User: The target is an N-acetyltransferase from Flavobacteriales.

Target sequence: MEFVKTDDGKRGSVQLMDGTTEAGAMNYTWAGSDKIIIDHTHVNENYKGQGIGKQILENIIAWLRADNIKVMPLCPFAKAQFDKNADFRDVLM

Starting antibody Fv, with VH and VL each numbered sequentially: VH: QVQLKESGPGLVQPSQTLSLTCTVSGFSLRLDGVNWVRQATGRGLEWMGGVRRNGDTDYNSALKSRLTITRDTSKSQVFLKMHSLQSEDTATYYCARLVFSFRAPTYIMDAWGQGTTVTVSS VL: DIQMTQSPASLSASLGETVTIECRASEDIDDGLAWYQQKPGKSPQLLIYNADLLETGVPSRFSGSGSGTQYSLKINSLQSEDVASYFCQHSLNLPYTFGGGTKLELK

Structure prediction before any mutation:
């Protein structure tokens, strides 16, 4: 599977693709030049139970650390992941 | 299409200041960074420094005392200014897009300009 | 600074041959290695990043391998358009440093 990022300077999405099929995605909105809000998570029903959402979030966190970006996890899935995983919390707003 | 183009003087005298411009298109400087890399004729590549999407700059310590990198995001331009030129600064100067690849994950330089040749002669 | 040592400095090979270019880092770079191709008179072009990931549009006859301090670029079935200089670069931390290059020519 491959990660694909799209970003128009206002909103962005990080997708995990299985060939031409989307396994899942996280959407975010910029809240300034160094802050994002994760506002939506989608996991394809055929990929349920494979940890797709967590994989996407881990990949985003690597990006946020590298670029010194802070995040507010607005969507319930993302918020729950930060609540469960203390080692993700260094990128929290 | 992602493009970068370097511009500036081709010939400068020793001890003078080099000023180069990298004009970019197909991406926003607010989303991706730019590195400067130079290559002396028939020699290897040397990373000089760069500016990240957040405006932070990084410099090669060997050049840091005489090198300044700035940008104007509204004009899609990145600038290189290097003081006290010497003959060993004769090189082709490239700018390259610095982007975070989610595949890796890591930073890569996935697009390069055509380069501009600068000769330092007395 | 991490030093990158590249070998050989030059290489002559025939069409259809398989060639290998080596790159050694002075310390573990944790697969943070890129390969560039520079055709005569042109700027460098990214071929491979993170040791073994092909950049978009790069032919599958190119492959990267290695780990730790030792990395290789392999070109299977050499073609005339592969005449170029090849550079490795580490991307673990700053400063980025490059190998000295390998000039590949046809026999």
């Amino acid at each position: 599977m491959e990660f694909v990022k799209t970003d128009d300077g206002k909103r962005g999405s990080v997708q995990l693709m299985d060939g031409t099929t989307e396994a899942g995605a996280m959407n975010y909105t910029w809240a300034g030049s160094d802050k994002i809000i994760i506002d939506h998570t989608h996991v394809n029903e055929n990929y349920k139970g494979q940890g797709i959402g967590k994989q996407i979030l881990e990949n985003i966190i690597a990006w946020l650390r590298a670029d010194n970006i802070k995040v507010m996890p607005l969507c319930p899935f993302a918020k729950a992941q930060f609540d469960k995983n203390a080692d993700f919390r260094d990128v929290l707003m | 299409q992602v493009q970068l183009k370097e511009s500036g003087p081709g010939l400068v005298q020793p001890s003078q200041t080099l000023s180069l411009t990298c004009t970019v298109s197909g991406f926003s400087l607010r989303l991706d960074g730019v590195n400067w890399v130079r290559q002396a004729t028939g020699r290897g590549l040397e990373w000089m420094g760069g500016v990240r999407r957040n405006g932070d700059t990084d410099y090669n310590s060997a050049l840091k005392s005489r090198l300044t990198i700035t940008r104007d995001t509204s004009k899609s331009q990145v600038f290189l200014k290097m003081h006290s030129l010497q003959s060993e600064d004769t090189a082709t100067y490239y700018c390259a897009r610095l982007v975070f690849s989610f595949r890796a994950p890591t930073y890569i330089m996935d697009a390069w300009g055509q380069g501009t040749t600068v000769t330092v002669s007395s | 600074d991490i030093q990158m040592t590249q070998s050989p400095a030059s290489l002559s090979a025939s069409l259809g041959e398989t060639v290998t270019i080596e790159c050694r880092a002075s310390e573990d770079i944790d697969d943070g290695l890129a390969w560039y191709q520079q055709k005569p008179g042109k700027s460098p072009q990214l071929l491979i990043y993170n040791a073994d990931l092909l950049e978009t549009g790069v032919p599958s006859r190119f492959s990267g391998s290695g780990s730790g301090t030792q990395y290789s670029l392999k070109i299977n079935s050499l073609q005339s358009e592969d005449v170029a200089s090849y550079f490795c670069q580490h991307s673990l931390n700053l400063p980025y440093t490059f190998g000295g290059g390998t000039k590949l020519e046809l026999k």

None of these binders has been made or tested, so every structure and outcome here is a prediction.

In the first trial, is VH L31F+R53N predicted to harm or help the complex?

Model: It is predicted to be very harmful, and the starting design remains the reference. There, VH L31 in CDR-H1 rests against the target's D7, G9 and W30. VH R53 in CDR-H2 lies along the target's W30, D67 and I69 and hydrogen-bonds to the backbone of S33. Phenylalanine may be too bulky for the first site and asparagine too short for the second, but the variant has no reliable pose, and neither substitution can be blamed alone.

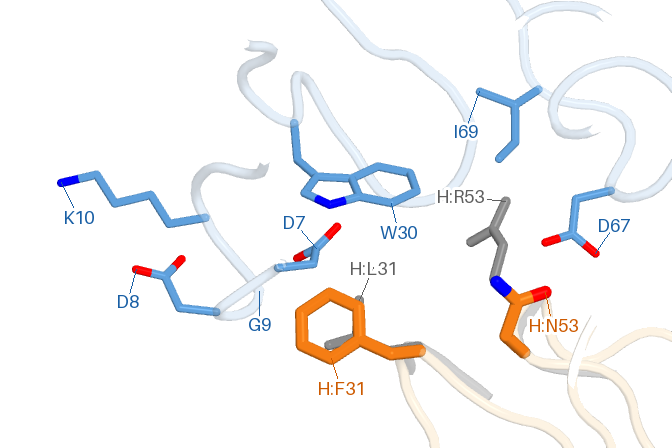
VH L31F+R53N laid onto the reference pose near target D7, G9, W30, D67 and I69, with old side chains gray, new ones orange and target residues blue. In every panel, a dashed line is a polar contact in that particular model; only those that persist from model to model count as bonds in the text.

User: Is VH R53N+F100Y expected to gain or lose affinity compared with the reference?

Model: It loses a great deal of predicted affinity. VH F100 in CDR-H3 normally lies on a target helix, against A62, W63 and A66. Tyrosine keeps the ring but brings a hydroxyl to this largely nonpolar patch, while asparagine again shortens VH position 53. Either could be costly, and the variant's placement is too uncertain to tell which.

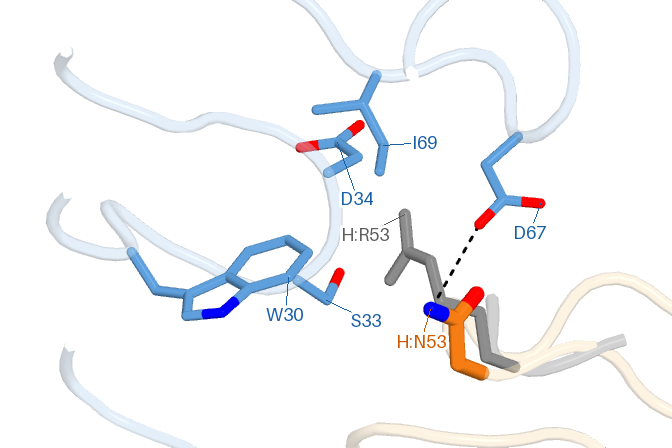
VH R53N with target W30, S33, D34, D67 and I69.

User: Where do the predictions sort VH F100Y+F102K: stronger binder, weaker binder or no change?

Model: A much weaker binder, as predicted. In the reference, VH F102 sits between the target's strand residues F3, K5 and V14 and its helix residues N59, I60 and W63, with a backbone hydrogen bond to N59. Lysine would put a positive charge in this mostly hydrophobic pocket, close to the target's K5. That is a plausible cause, though F100Y comes with it and no dependable pose emerges.

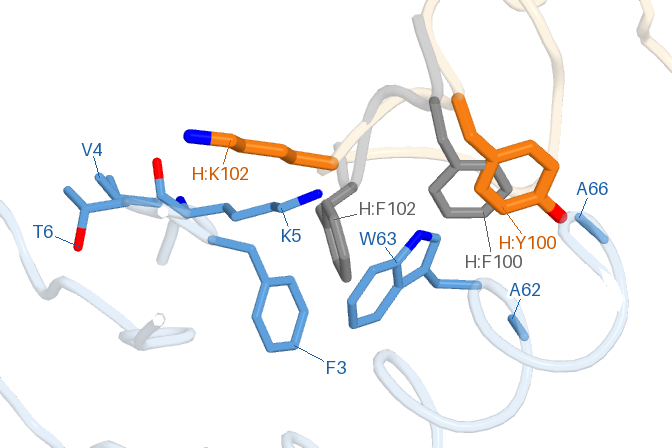
VH F100Y+F102K laid onto the reference pose near target F3, K5, A62, W63 and A66.

User: Does VH F102Q+R103H help or harm the modelled complex?

Model: It harms the modelled complex severely. Glutamine replaces the pocket-filling ring of VH F102 with a flexible polar side chain. Histidine, shorter than arginine and mostly uncharged, is unlikely to keep the salt bridge from VH R103 to the target's E2. The variant cannot be placed with confidence, so these are inferences from the reference, and their separate costs are unknown.

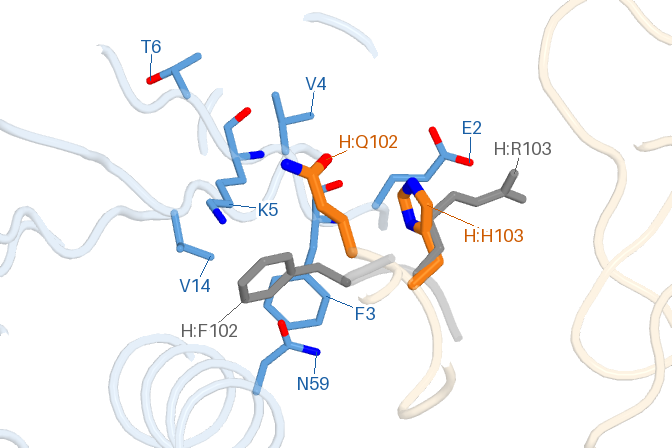
VH F102Q+R103H laid onto the reference pose near target E2, F3, K5, V14 and N59.

User: Does predicted affinity rise or fall with VH R53I+F102E?

Model: Predicted affinity falls sharply, again without a trustworthy pose. Isoleucine at VH 53 cannot make a side-chain hydrogen bond to the target's S33. Glutamate at VH 102 might seem a partner for the target's K5, but it would also bury a charge beside F3, V14 and I60. Positive, neutral polar and negative replacements for F102 have now all fared badly. That suggests the pocket needs a hydrophobic occupant, although each came with another substitution.

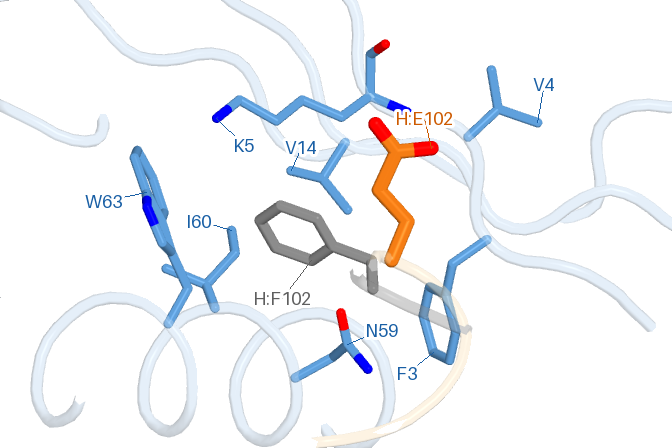
VH F102E laid onto the reference pose among target F3, K5, V14, N59, I60 and W63.

User: Is VH L31V alone a predicted stronger binder, a weaker one, or no different?

Model: A predicted weaker binder. Valine is still hydrophobic, but it is shorter and branches closer to the backbone, so it probably cannot span the target's D7, G9 and W30 as leucine does. The pose is too uncertain to confirm this, but the single substitution shows that VH 31 is sensitive to a small change.

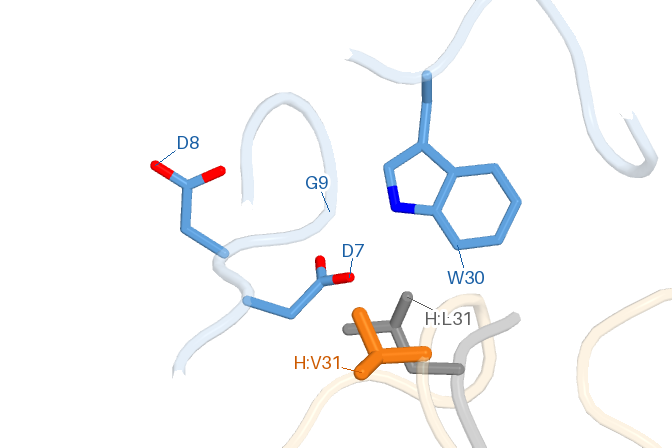
VH L31V with target D7, D8, G9 and W30.

User: Is VH R103N expected to be harmful or helpful?

Model: It is predicted to be very helpful, and it becomes the new reference. The salt bridge from VH R103 to the target's E2 disappears. In its place, asparagine hydrogen-bonds to the backbone of the target's F3 and nestles against that residue. An exposed salt bridge between flexible side chains is often worth little. A short amide fastened to a strand backbone may hold CDR-H3 more precisely, right beside the pocket that VH F102 occupies.

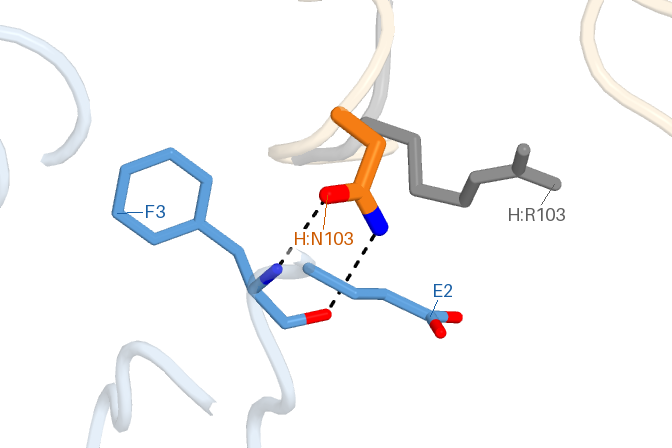
VH R103N with target E2 and F3.

User: Against this new reference, does VH R53L+N103G gain or lose modelled affinity?

Model: It loses modelled affinity by a wide margin. In the new reference, VH R53 also forms a salt bridge with the target's D34. Leucine gives up that bridge, the S33 hydrogen bond and the contacts with W30 and I69, keeping only D67. Glycine at VH 103 loses the hold on the target's F3, although its backbone hydrogen-bonds to N59.

The effects spread: VH L31 leaves the target's W30, and VH F102 loses its own backbone bond to N59. A new hydrogen bond from VH R30 to the target's G9 backbone and closer packing of VH Y107 against D67 evidently do not compensate. The two substitutions cannot be separated here.

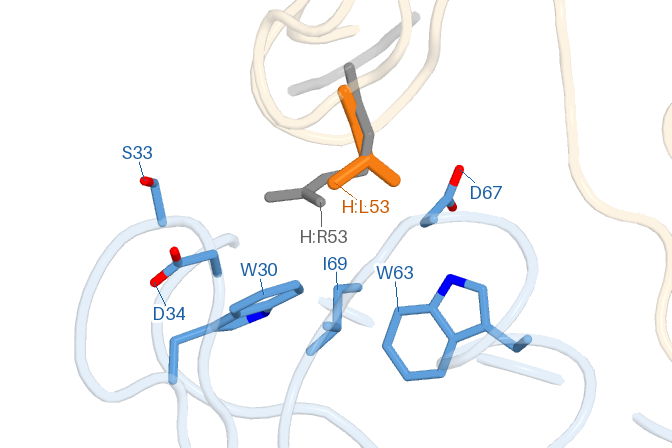
VH R53L with target W30, S33, D34, W63, D67 and I69.

User: Which predicted bin suits VH L31V+R53L: stronger, weaker or unchanged?

Model: Much weaker in the prediction. VH V31 retains the target's D7 but no longer reaches G9 or W30. This time VH L53 preserves the contacts with the target's W30, D67 and I69, and VH Y107 gains packing against D67, but the polar links to S33 and D34 are gone. This suggests that arginine's charged tip matters as well as its nonpolar stem, though L31V was unfavorable alone and may explain part of the loss.

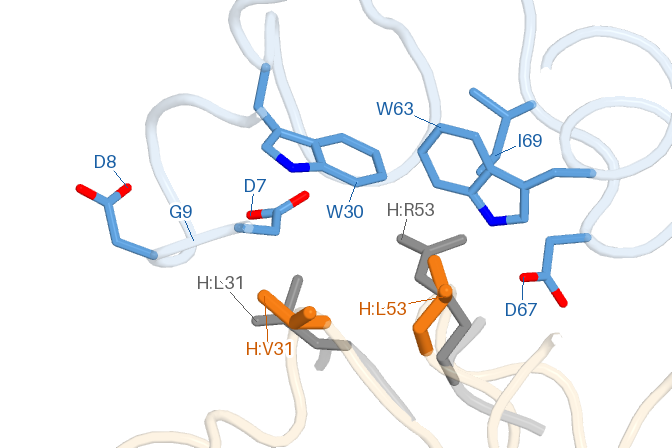
VH L31V+R53L with target D7, G9, W30, D67 and I69.

User: Do the predictions make VH P105L + VL L53F helpful or harmful?

Model: Helpful in the prediction, and both substitutions carry forward into the reference. VH P105 in CDR-H3 only grazes the target's A62, whereas leucine settles against N59 on the same helix. Position 53 of VL, in CDR-L2, has no lasting contact with the target as either leucine or phenylalanine. The added reach at VH 105 is therefore the visible explanation, but neither substitution is tried alone, and an indirect VL contribution remains possible.

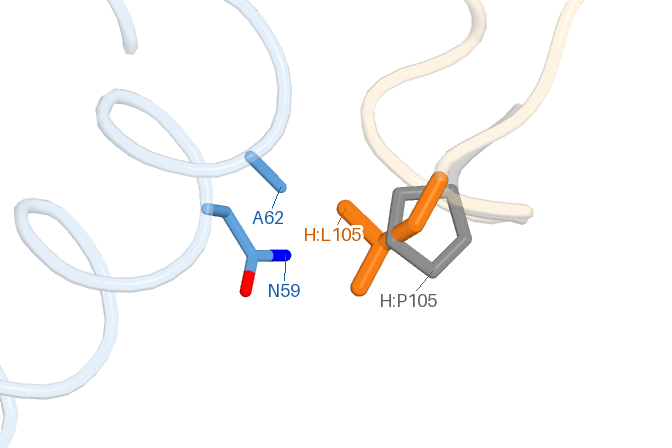
VH P105L with target N59 and A62.

User: Should VH N103H gain or lose affinity relative to that reference?

Model: It is expected to lose affinity, so asparagine stays. Histidine only brushes the target's F3 and lacks the hydrogen bond to its backbone. Although histidine can form hydrogen bonds, its larger ring presumably cannot present a donor or acceptor where asparagine's amide does. Being polar seems insufficient here without the matching geometry.

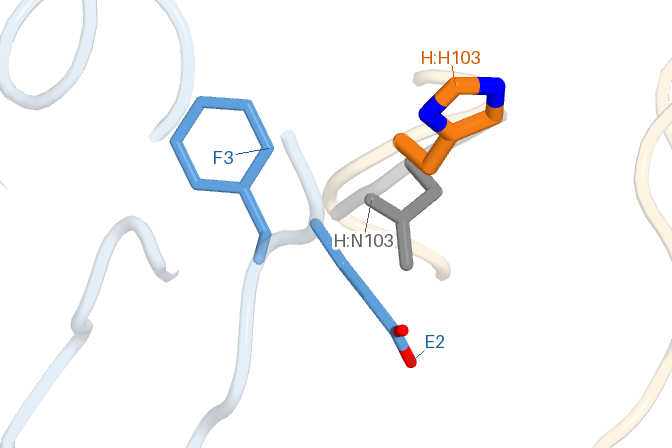
VH N103H with target E2 and F3.

User: Would VH F100L be computed as a stronger, weaker or equivalent binder?

Model: It is computed to be a far weaker binder. Leucine keeps the target's W63 but loses A62 and A66. Elsewhere, VH F102 loses contact with the target's I60, and VH R53 loses its salt bridge to D34. New contacts from VH N103 to the target's E2 and from VH L105 to A62 do not make up for this. The broad phenyl ring appears both to cover the flat surface left by the helix's alanines and to help seat the rest of the interface.

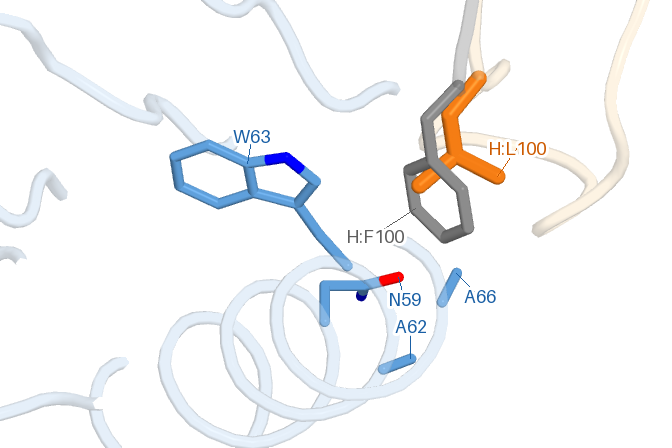
VH F100L with target N59, A62, W63 and A66.

User: Is the modelled effect of VH L31E harmful or helpful?

Model: The modelled effect is harmful. Glutamate keeps only a glancing contact with the target's D7 and loses G9 and W30. It replaces leucine's nonpolar tip with a carboxylate, which probably suits the tryptophan poorly and is repelled by the target's D7.

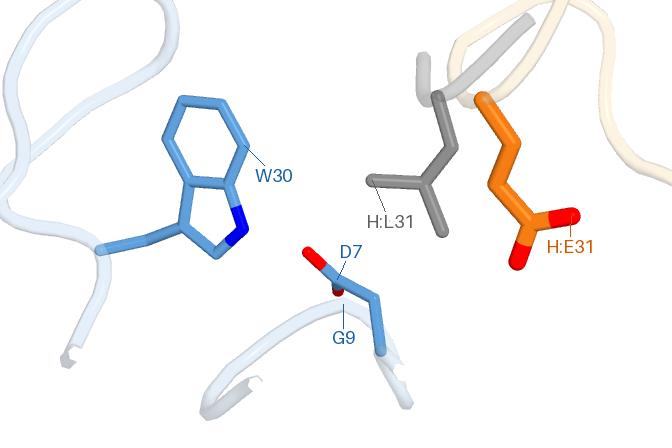
VH L31E with target D7, G9 and W30.

User: Is affinity predicted to be gained or lost with VH F100V?

Model: A large loss is predicted, and the variant has no well-defined pose. Valine is even smaller than leucine, so it would likely leave much of the target's A62, W63 and A66 uncovered. Together with F100L, this isolated substitution suggests that hydrophobicity alone is not enough at VH 100.

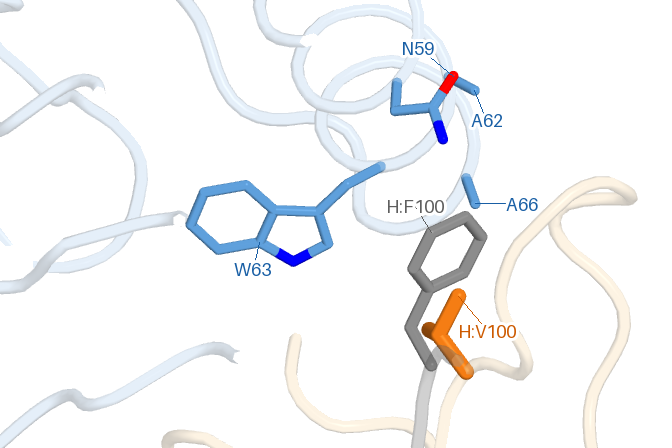
VH F100V laid onto the reference pose near target N59, A62, W63 and A66.

User: How is VH L31D predicted to sort: stronger binder, weaker binder or no change?

Model: A much weaker predicted binder. Aspartate makes no persistent contact with the target, so leucine's packing against D7, G9 and W30 is lost. It seems to combine the drawbacks of valine and glutamate, being both short and negatively charged beside an acidic stretch of the target.

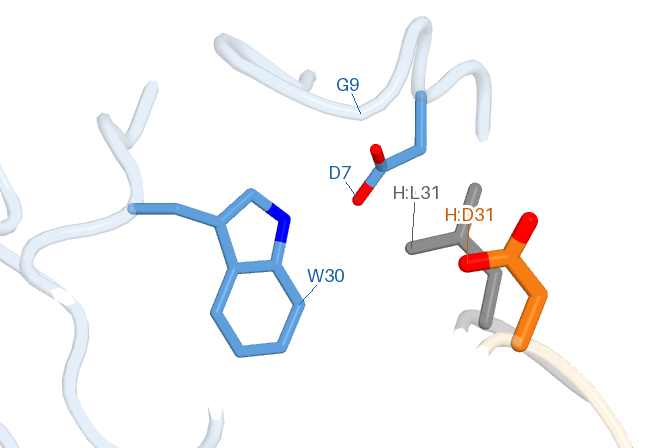
VH L31D with target D7, G9 and W30.

User: Which design comes out best overall?

Model: The one carrying VH R103N+P105L and VL L53F. It is predicted to bind far better than the starting design, with a confidently modelled interface.

Final sequence: VH: QVQLKESGPGLVQPSQTLSLTCTVSGFSLRLDGVNWVRQATGRGLEWMGGVRRNGDTDYNSALKSRLTITRDTSKSQVFLKMHSLQSEDTATYYCARLVFSFNALTYIMDAWGQGTTVTVSS VL: DIQMTQSPASLSASLGETVTIECRASEDIDDGLAWYQQKPGKSPQLLIYNADFLETGVPSRFSGSGSGTQYSLKINSLQSEDVASYFCQHSLNLPYTFGGGTKLELK

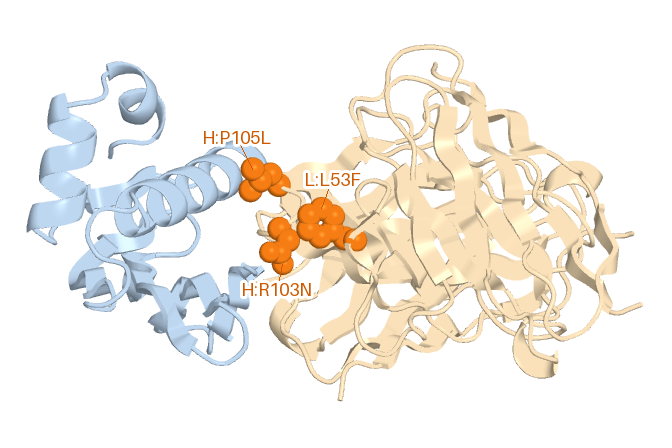
The whole final complex, with the target pale blue, the binder pale orange and the side chains that differ from the start shown as orange spheres.

User: What does this target want from a binder?

Model: The predictions favor an interface carried by VH, with phenylalanine at 100 covering the target's A62, W63 and A66, and phenylalanine at 102 filling the pocket between its strands and helix. Beside them, they favor asparagine at VH 103 for the target's F3 backbone. Leucine at VH 105 reaches the target's N59, though its benefit is seen only together with VL L53F.

They also favor leucine at VH 31 against the target's D7, G9 and W30, and arginine at VH 53, which combines packing with polar links to S33 and D34. VH R52, N54 and Y107 add hydrogen bonds to the target's A66 and D67, but are never varied.

The clearest things to avoid are smaller aliphatic side chains at VH 100, shorter or acidic ones at VH 31, and arginine or histidine in place of VH N103. Polar or charged residues at VH 102 and replacements for VH R53 also look unfavorable, though that evidence comes only from paired substitutions.